# Reading a Binding Site, Swap by Swap: DUF1854

A phenylalanine in a surface loop, followed directly by a proline, is the landmark of this site. It belongs to the target, a DUF1854 domain-containing protein from bacteria. The binder is a small protein of 65 residues.

Nothing here has been made or tested in a laboratory: the structures and the binding effects are all computed predictions.

Target sequence: MSTARGYSYQDFLLDPAQMSFSRSERGSLILTLDGQDYTDLKVRRAFPLEEAAHYIGVFAANGDEIGLLEDPQQLDANSRQALLDELDKVYFHPVITAFNSLDEEFGVLRGEIETTSGRRQLEIRGYRTNVRMLSQGRAIVEDVDGNRYLIEDWRTLPQQTREILGL

Starting binder sequence: SIEELLREVEALSKDGISGEEMAYYPREYIRDNPGASDEKIIDVIRRWALVAEEYIKRKEERRRQ

Predicted starting complex, target first:
Amino acid sequence: MSTARGYSYQDFLLDPAQMSFSRSERGSLILTLDGQDYTDLKVRRAFPLEEAAHYIGVFAANGDEIGLLEDPQQLDANSRQALLDELDKVYFHPVITAFNSLDEEFGVLRGEIETTSGRRQLEIRGYRTNVRMLSQGRAIVEDVDGNRYLIEDWRTLPQQTREILGL
Amino acid sequence: SIEELLREVEALSKDGISGEEMAYYPREYIRDNPGASDEKIIDVIRRWALVAEEYIKRKEERRRQ
């Protein structure tokens, strides 16, 4: 996309009245916009924790930006449900309630954690990029399998745990 | 450079949202699209800086009213 276009916030906005979301037979998200279908659509929250209900980025399968949806509530009911279900899949993060163990060897973290979705074995490679701080003491942890976990307040973790995580 | 642009996005931070959360989406885009060109990544960062600026502007306007 040319640098001469799309620099205005208003140019980025999508019209919810011209949008519908649906699912393919295999379950992938489809957007119909102005009579054109985009298959294998990607959707992302701009502010996943602070403003999760608004500002949804919409991308084609190849990573090209389609635009921004400010408010999913303005979609028809079926489209809204399909979009919200997809966002739930992307951003479902079990909350870590305890680290039963955690050790580091050669830049790989391994441990056992308790989460709101049960006990899990954790392996993090490259923890400096896969343990990310958010606002108000929150952090996101991603394991080698792509599973994401939320730490609600890393400041309450034991000092040894914080040091191993780089928090 | 991309890292310089990410630092500019992080510098947009205000009370209640960290610089790392401001840049969370562009960093996720880079991770999700390993084959993306630098030009495409830069365009994504610039557009999401507009979203961040608008969000902050609206948050400040609400606080004044």
């Amino acid at each position: 996309m040319s640098t001469a276009r799309g620099y205005s916030y208003q140019d980025f906005l999508l019209d919810p009245a011209q949008m519908s979301f649906s699912r393919s037979e295999r379950g992938s998200l489809i957007l119909t916009l102005d009579g054109q279908d985009y298959t294998d659509l990607k959707v992302r929250r701009a502010f996943p924790l602070e403003e999760a209900a608004h500002y949804i980025g919409v991308f084609a399968a190849n990573g090209d930006e389609i635009g921004l949806l400010e408010d999913p509530q303005q979609l028809d009911a079926n489209s809204r449900q399909a979009l919200l279900d997809e966002l739930d899949k992307v951003y479902f993060h079990p909350v870590i309630t305890a680290f039963n163990s955690l050790d580091e060897e050669f830049g790989v973290l391994r441990g056992e954690i308790e989460t709101t979705s049960g006990r899990r074995q954790l392996e993090i490679r490259g923890y400096r990029t896969n343990v990310r701080m958010l606002s108000q003491g929150r952090a996101i942890v991603e394991d080698v399998d792509g599973n994401r976990y939320l730490i609600e307040d890393w400041r309450t973790l034991p000092q040894q745990t914080r040091e191993i995580l780089g928090l | 450079s991309i890292e310089e642009l990410l630092r500019e996005v992080e510098a947009l931070s205000k009370d209640g949202i960290s610089g790392e959360e401001m840049a969370y989406y562009p960093r996720e885009y880079i991770r999700d699209n390993p084959g993306a060109s630098d030009e495409k990544i830069i365009d994504v960062i610039r557009r999401w800086a507009l979203v961040a600026e608008e969000y902050i502007k609206r948050k400040e306007e609400r606080r004044r009213q």

The landmark is the target's Phe47, with Pro48 beside it. Nearby lie more nonpolar residues, among them Phe12, Phe59 and Leu68, and charged ones, including Arg44, Glu65 and Arg148. The binder meets this surface mainly with helices 2 and 3. Each round makes two swaps in the working design, which at first is the starting binder. Both swaps are kept or dropped together.

## Helix 3, from Tyr7 to the Phe47 loop

Problem (round 1): On the binder's helix 3, Arg47 touches the target's Phe12 and Glu65 and forms a salt bridge with Glu65. Leu50 rests against the target's Tyr7 and Ser8. What does R47W/L50H do?

Solution: R47W/L50H is predicted to be deleterious, so the working design stays as it was. Trp47 spreads over the target's Phe12, Phe59, Glu65 and Gly67, but it has no charge to pair with Glu65. His50 touches Tyr7 and Phe12 and hydrogen-bonds to Tyr7's backbone. The lost salt bridge may outweigh the added contact, though the two swaps can't be separated.

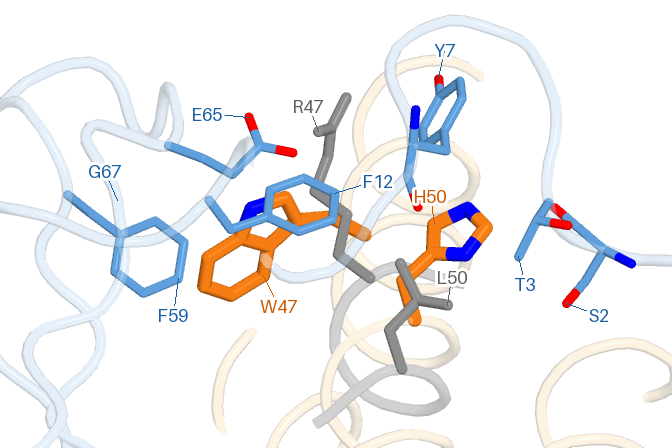
R47W/L50H near the target's Tyr7, Phe12, Phe59 and Glu65 (blue), with old side chains gray and new ones orange. Here and below, any dashes link polar atoms that lie close in one sampled model; some don't hold up in repeat predictions, and the text doesn't count them.

Problem (round 2): Arg31, on the binder's helix 2, pairs with the target's Glu142 but lies close to Arg148, which has the same charge. Tyr55, on helix 3, rests on the target's Phe47, Glu51 and Tyr55. What follows from R31K/Y55F?

Solution: R31K/Y55F is predicted to be neutral, and it is not carried forward. Lys31 keeps the bridge to Glu142, and Phe55 keeps all three of its neighbors. Charge at one position and an aromatic ring at the other are both conserved, which probably explains the small effect.

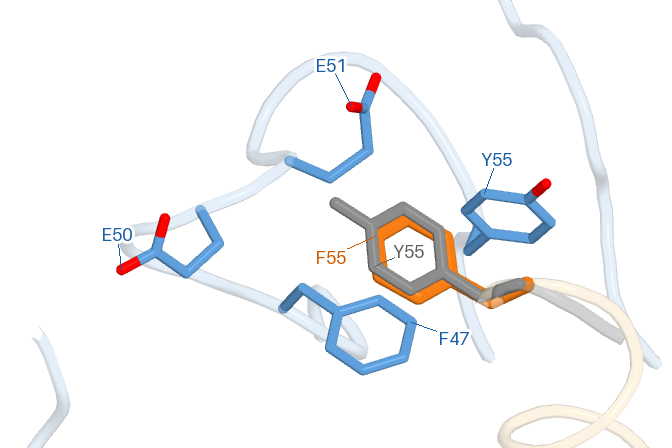
Y55F beside the target's Phe47, Glu51 and Tyr55.

Problem (round 3): Farther along helix 3, the binder's Glu54 leans on the target's Tyr9, and Arg58 forms a salt bridge with the target's Glu70. How does E54P/R58I fare?

Solution: E54P/R58I is predicted to be strongly deleterious and is dropped. The model does not place either new side chain reliably, so there are no new contacts to compare. Proline commonly disrupts helices, a plausible contributor here, but the share owed to R58I remains unknown.

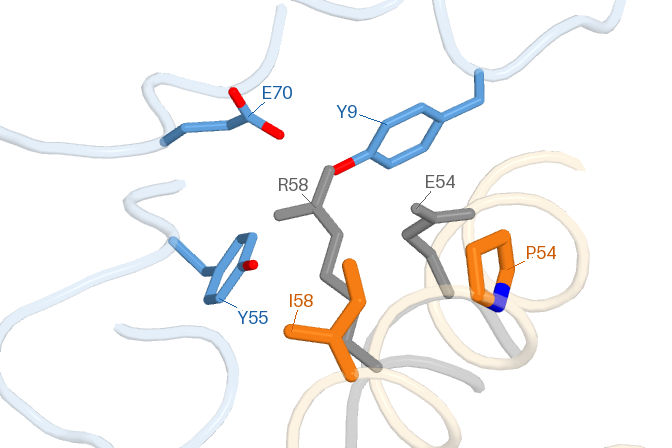
E54P/R58I with the target's Tyr9, Tyr55 and Glu70.

Problem (round 4): Near the end of helix 2, the binder's Asp32 forms a salt bridge with the target's Arg44. Asn33, in the loop that follows, only grazes the target's Lys42, Asn62 and Gly63. What does D32A/N33E change?

Solution: By the model, D32A/N33E is neutral, and the working design is unchanged. Ala32 has little left to offer Arg44, while Glu33 now pairs with both Lys42 and Arg44. The new acid may be making up for the lost one.

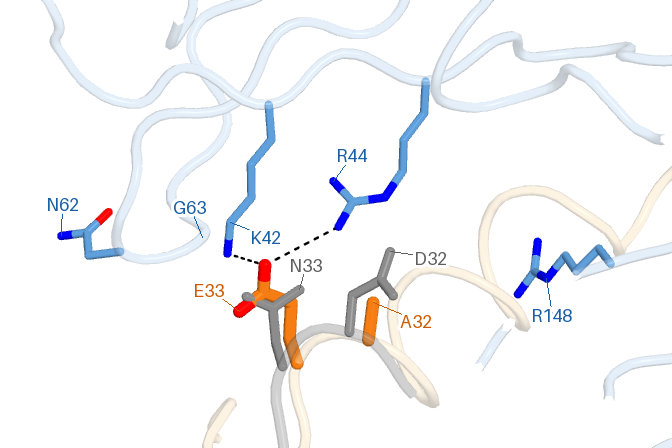
D32A/N33E near the target's Lys42, Arg44, Asn62 and Gly63.

Problem (round 5): Leu50 and Tyr55 of the binder come up again, the first against the target's Tyr7 and Ser8, the second against Phe47, Glu51 and Tyr55. What does L50F/Y55F do?

Solution: L50F/Y55F is less likely to bind, by the model, and is dropped. Phe50 still meets Tyr7 but leaves Ser8, while Phe55 holds all its old contacts. Since Y55F was also part of the neutral round 2, suspicion falls on L50F, whose bulkier ring may fit less well.

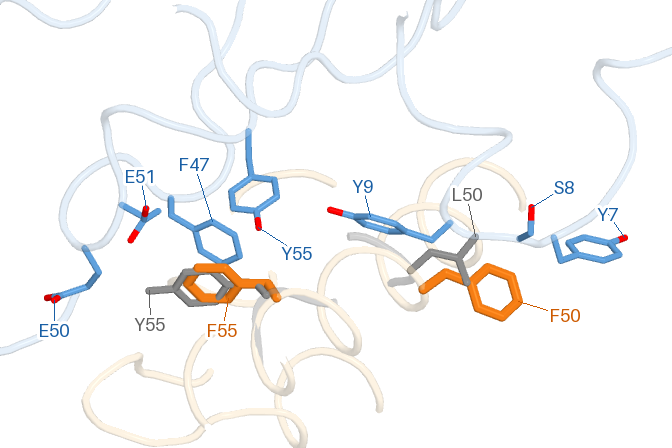
L50F/Y55F around the target's Tyr7, Ser8, Phe47 and Glu51.

## The middle, around Phe12, Phe59 and Glu65

Problem (round 6): The binder's Glu28, on helix 2, forms a salt bridge with the target's Arg148. Val44, on helix 3, touches the target's Glu65. Where does E28R/V44F lead?

Solution: E28R/V44F is predicted to be beneficial, and both swaps enter the working design. Phe44 reaches the target's Phe12 and Phe59 as well as Glu65, and this added nonpolar contact is a plausible reason. Arg28 is harder to explain, since it gives up a salt bridge and sits near the like-charged Arg44. The whole binder also shifts, and the two swaps are not tested apart.

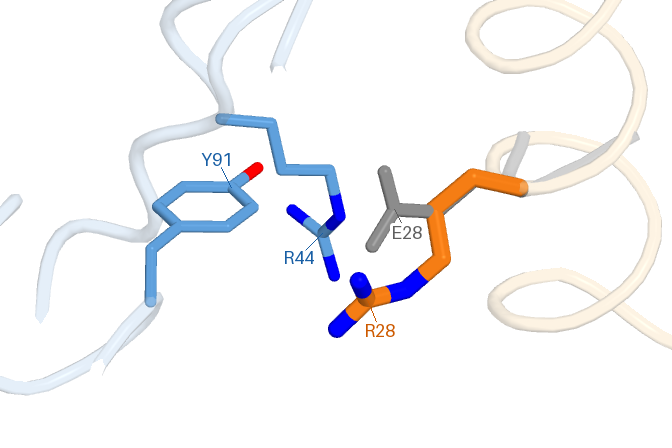
E28R near the target's Arg44 and Tyr91, with the old binder laid onto the new pose.

Problem (round 7): In the new working design, the binder's Tyr24 on helix 2 rests on the target's Pro48. Arg47 touches Tyr7 and Phe12 and keeps its salt bridge with Glu65. What is the effect of Y24L/R47M?

Solution: Y24L/R47M is predicted to weaken binding, so Tyr24 and Arg47 stay. Leu24 remains on Pro48, and Met47 still meets Tyr7 and Phe12 but can't pair with Glu65. As in round 1, the missing charge is a reasonable suspect. The binder also shifts, and its Tyr25 loses touch with the target's Phe12 and Leu68.

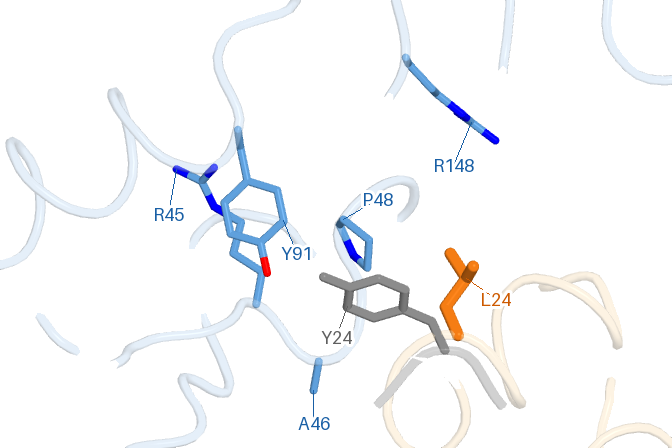
Y24L beside the target's Pro48, Ala46 and Tyr91.

Problem (round 8): The binder's Asp32 still pairs with the target's Arg44, and Leu50 now lies against Tyr7, Ser8 and Tyr9. What becomes of the interface with D32Q/L50G?

Solution: D32Q/L50G is predicted to be deleterious and goes no further. Gln32 carries no charge and leaves Arg44, with only a faint touch on Val144. Gly50 keeps just a light brush with Tyr9. Having no side chain to cover this patch may account for much of the loss, though D32Q could share in it.

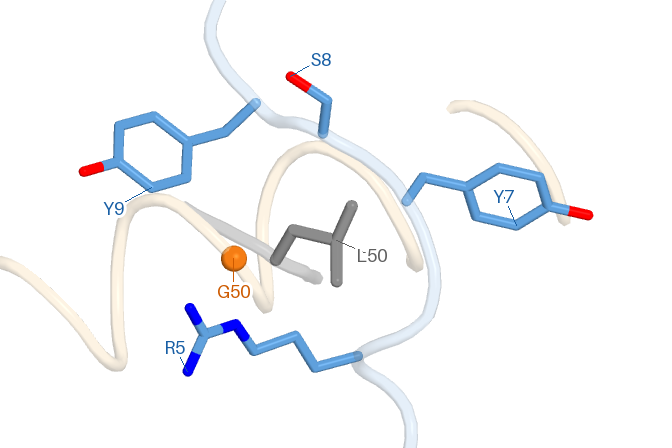
L50G near the target's Tyr7, Ser8 and Tyr9.

Problem (round 9): The binder's Phe44 sits among the target's Phe12, Phe59 and Glu65, while Asp32 holds Arg44. What does D32N/F44T do?

Solution: Binding is predicted to weaken strongly with D32N/F44T, and the working design stands. Thr44 has no lasting contact with the target, and Asn32 only skims Arg44. The small, polar threonine gives up the nonpolar surface of Phe44, which fits the result, but the lost charge at position 32 may add to it.

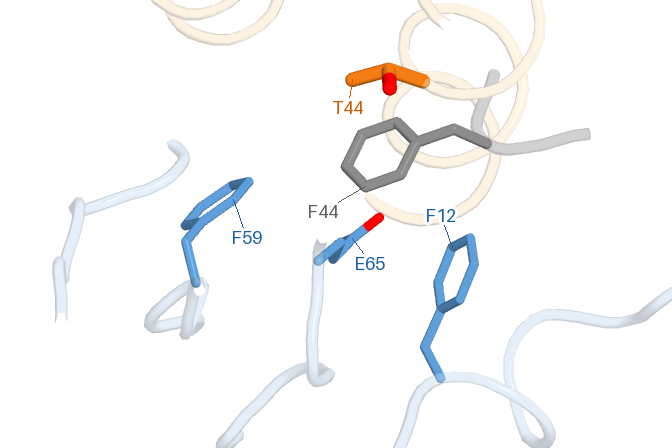
F44T with the target's Phe12, Phe59 and Glu65.

Problem (round 10): Tyr25, on the binder's helix 2, lies across the target's Phe12, Ala46, Gly57, Phe59 and Leu68. Arg47 is paired with Glu65. How does Y25L/R47I compare?

Solution: Y25L/R47I is less likely to bind, by the model, and is dropped. Leu25 keeps Ala46 and Phe59 and gains Arg44, but loses Phe12, Gly57 and Leu68. Ile47 touches Tyr7, Phe12 and Glu65 without a salt bridge. Less aromatic cover and a missing charge could both matter, and the binder's pose moves as well.

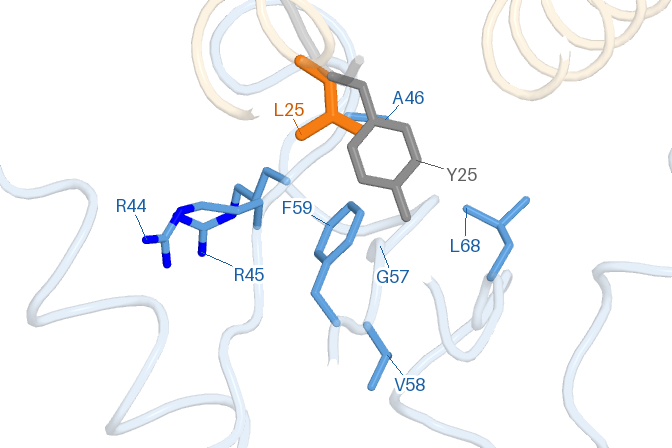
Y25L among the target's Arg44, Ala46, Gly57, Phe59 and Leu68.

## The Phe47 loop

Problem (round 11): On helix 2, the binder's Glu21 lies along the target's Phe47, Pro48, Leu49 and Glu50, and its side chain hydrogen-bonds to the backbone of Leu49 and Glu50. Tyr55 touches Phe47, Glu51 and the target's Tyr55. What does E21N/Y55H do?

Solution: E21N/Y55H is predicted to be deleterious, and neither swap is kept. Asn21 retains both backbone hydrogen bonds and adds one to Glu50, though it leaves Pro48. His55 keeps its hydrogen bond to Glu51 and its contact with Phe47. So much survives that these contacts don't clearly explain the drop.

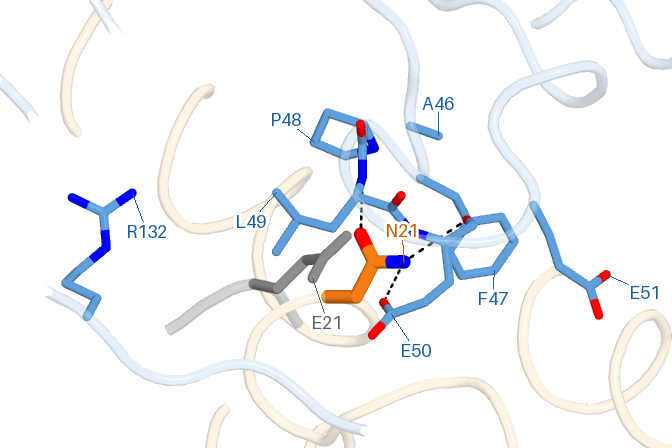
E21N along the target's Phe47, Pro48, Leu49 and Glu50.

Problem (round 12): The binder's Tyr24 rests on the target's Pro48, and Trp48 on helix 3 covers Ala46 and Phe47. What happens with Y24A/W48S?

Solution: Y24A/W48S is predicted to strengthen binding, and both swaps join E28R and V44F in the working design. Ala24 still meets Pro48, while Ser48 has no lasting contact. Around them, the binder's Val51 and Ala52 reach Phe47, and Arg47 settles against Glu65. Smaller side chains may give these neighbors room, but the credit can't be divided between the swaps.

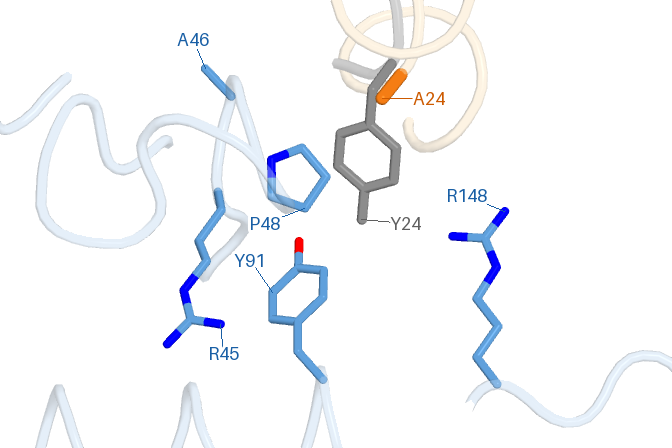
Y24A beside the target's Pro48, Ala46 and Tyr91.

Problem (round 13): Ala24 of the binder now sits on the target's Pro48, and Asp32 forms its salt bridge with Arg44. What does A24H/D32Y bring?

Solution: A24H/D32Y is predicted to be deleterious, so Ala24 and Asp32 remain. His24 still touches Pro48, but Tyr32 finds no stable partner on the target. The lost charge pair is a plausible cause, and here no new acid takes its place as Glu33 did in round 4.

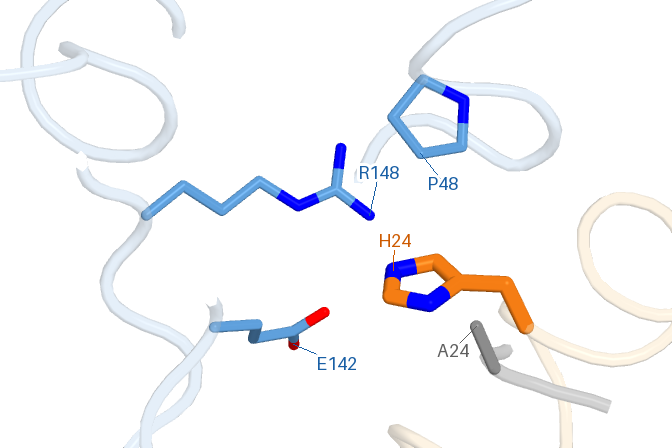
A24H near the target's Pro48, Glu142 and Arg148.

Problem (round 14): Met22, on the binder's helix 2, touches the target's Phe47. Phe44 lies against Phe59 and Glu65. How does M22W/F44Y do?

Solution: M22W/F44Y is predicted to be strongly deleterious and is dropped. Trp22 covers both Ala46 and Phe47, yet the binder's Ala24 comes away from Pro48 and Tyr25 from Phe59. Tyr44 keeps Phe59 but loses Glu65. The large tryptophan may be crowding its neighbors, with F44Y possibly adding to the harm.

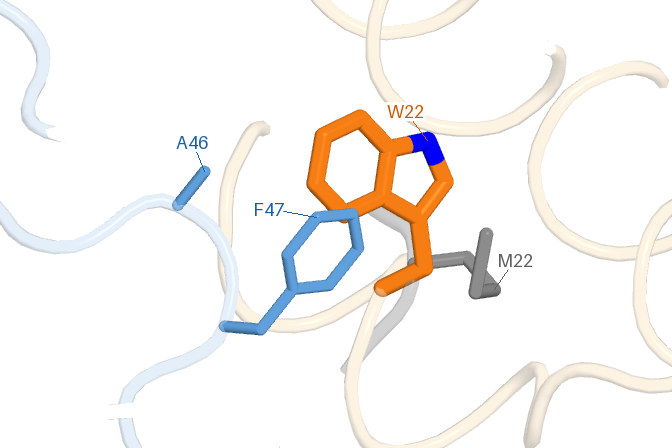
M22W at the target's Ala46 and Phe47.

## Phe59, Leu68 and the loop's far side

Problem (round 15): The binder's Asp32 pairs with the target's Arg44, and Phe44 touches Phe59 and Glu65. What is the result of D32E/F44Y?

Solution: D32E/F44Y is less likely to bind, by the model, and the working design holds. Glu32 keeps the salt bridge, and Tyr44 keeps both neighbors, so the direct contacts don't explain the loss. One possibility is that tyrosine's added hydroxyl is unwelcome in a partly nonpolar spot.

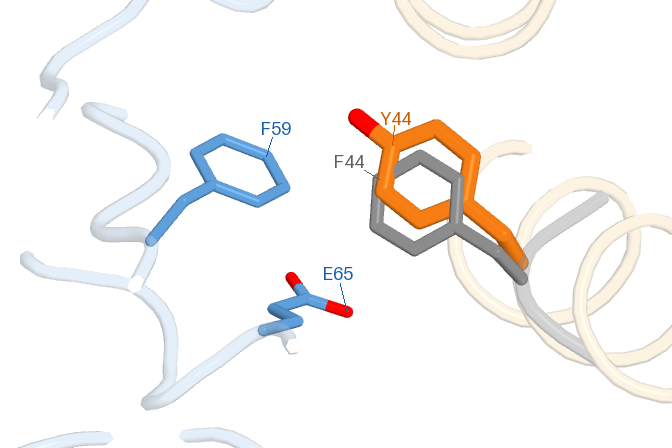
F44Y with the target's Phe59 and Glu65.

Problem (round 16): Val51, on the binder's helix 3, sits among the target's Tyr9, Phe47, Tyr55 and Leu68. What does F44Y/V51L do?

Solution: F44Y/V51L is predicted to be strongly deleterious and is not kept. Both new side chains hold all the old contacts, but the binder's Ala24 leaves Pro48 and Ala52 leaves Phe47. Leucine is larger than valine and may fit this spot less well, though F44Y is again part of the change.

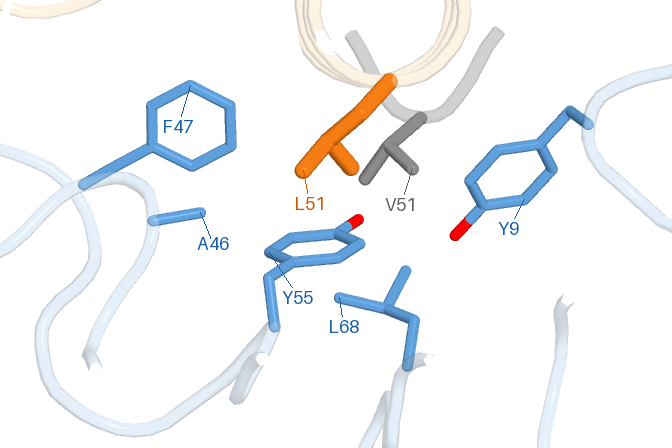
V51L among the target's Tyr9, Phe47, Tyr55 and Leu68.

Problem (round 17): The binder's Glu21 hydrogen-bonds to the backbone of the target's Leu49 and Glu50, and Tyr55 rests on Phe47, Glu51 and the target's Tyr55. What does E21D/Y55W change?

Solution: E21D/Y55W is predicted to be deleterious and is dropped. Asp21 keeps every contact of Glu21, and Trp55 even adds a hydrogen bond to Glu51. The binder's Leu50 loses Tyr9, but the contacts offer no clear reason for the result.

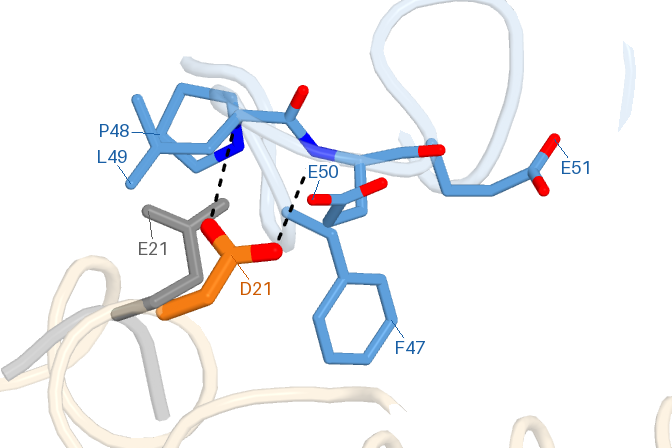
E21D, from the swap pair E21D/Y55W, along the target's Phe47, Leu49 and Glu50.

Problem (round 18): The binder's Glu21 holds the same loop, and Lys40, on helix 3, forms a salt bridge with the target's Asp64. What comes of E21D/K40L?

Solution: E21D/K40L is predicted to be neutral and is not carried forward. Asp21 keeps both backbone hydrogen bonds, while Leu40 has no lasting contact and the bridge to Asp64 is gone. That bridge may contribute little. Since E21D is tolerated here, Y55W becomes the likelier culprit in round 17.

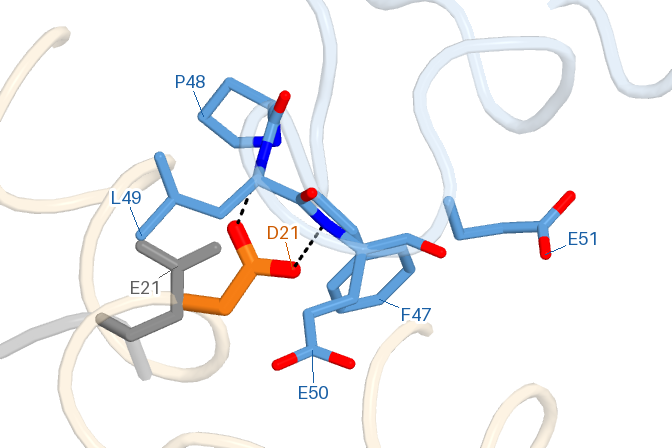
E21D, from the swap pair E21D/K40L, along the target's Phe47, Leu49 and Glu50.

## What this target wants from a binder

The best design overall is the working design that emerged from round 12, carrying Y24A, E28R, V44F and W48S. It is predicted to be far more likely to bind than the starting binder.

Final binder sequence: SIEELLREVEALSKDGISGEEMAAYPRRYIRDNPGASDEKIIDFIRRSALVAEEYIKRKEERRRQ

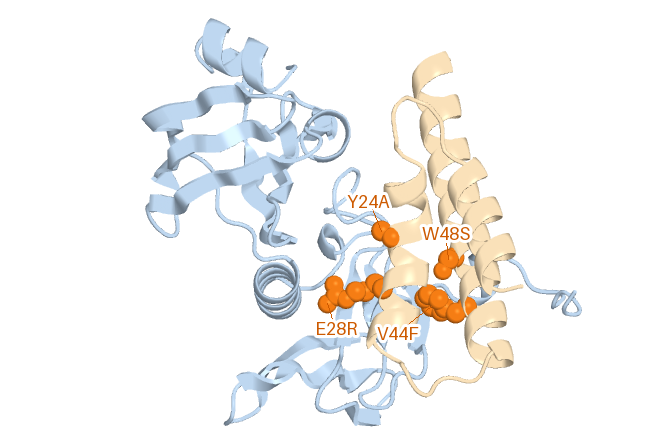
The whole final complex, target pale blue and binder pale orange, with the side chains that differ from the start as orange spheres.

The predictions favor a nonpolar core with charges placed around it. Position 44 does best with phenylalanine, facing the target's Phe59 and Glu65; threonine and tyrosine there always came with losses. Position 50 favors leucine against Tyr7, Ser8 and Tyr9, as histidine, phenylalanine and glycine all did worse in their pairs. Valine at 51 and methionine at 22 suit the area around Phe47, where larger replacements coincided with large losses, though always alongside F44Y.

Arginine at 47 is favored for its salt bridge with Glu65: three uncharged replacements all accompanied weaker predictions. An acid at 21 suits the backbone of Leu49 and Glu50, and aspartate seems to serve as well as glutamate. An acid facing Arg44 also looks useful, from position 32 or perhaps 33.

Near Pro48, a small alanine at 24 is part of the best design, as is serine at 48. At 55, tyrosine or phenylalanine looks safer than histidine or tryptophan. Avoid proline within helix 3, and don't assume that more contact means better binding. Most swaps were tried in pairs, so these remain leanings, and the benefit of arginine at 28 is still unexplained.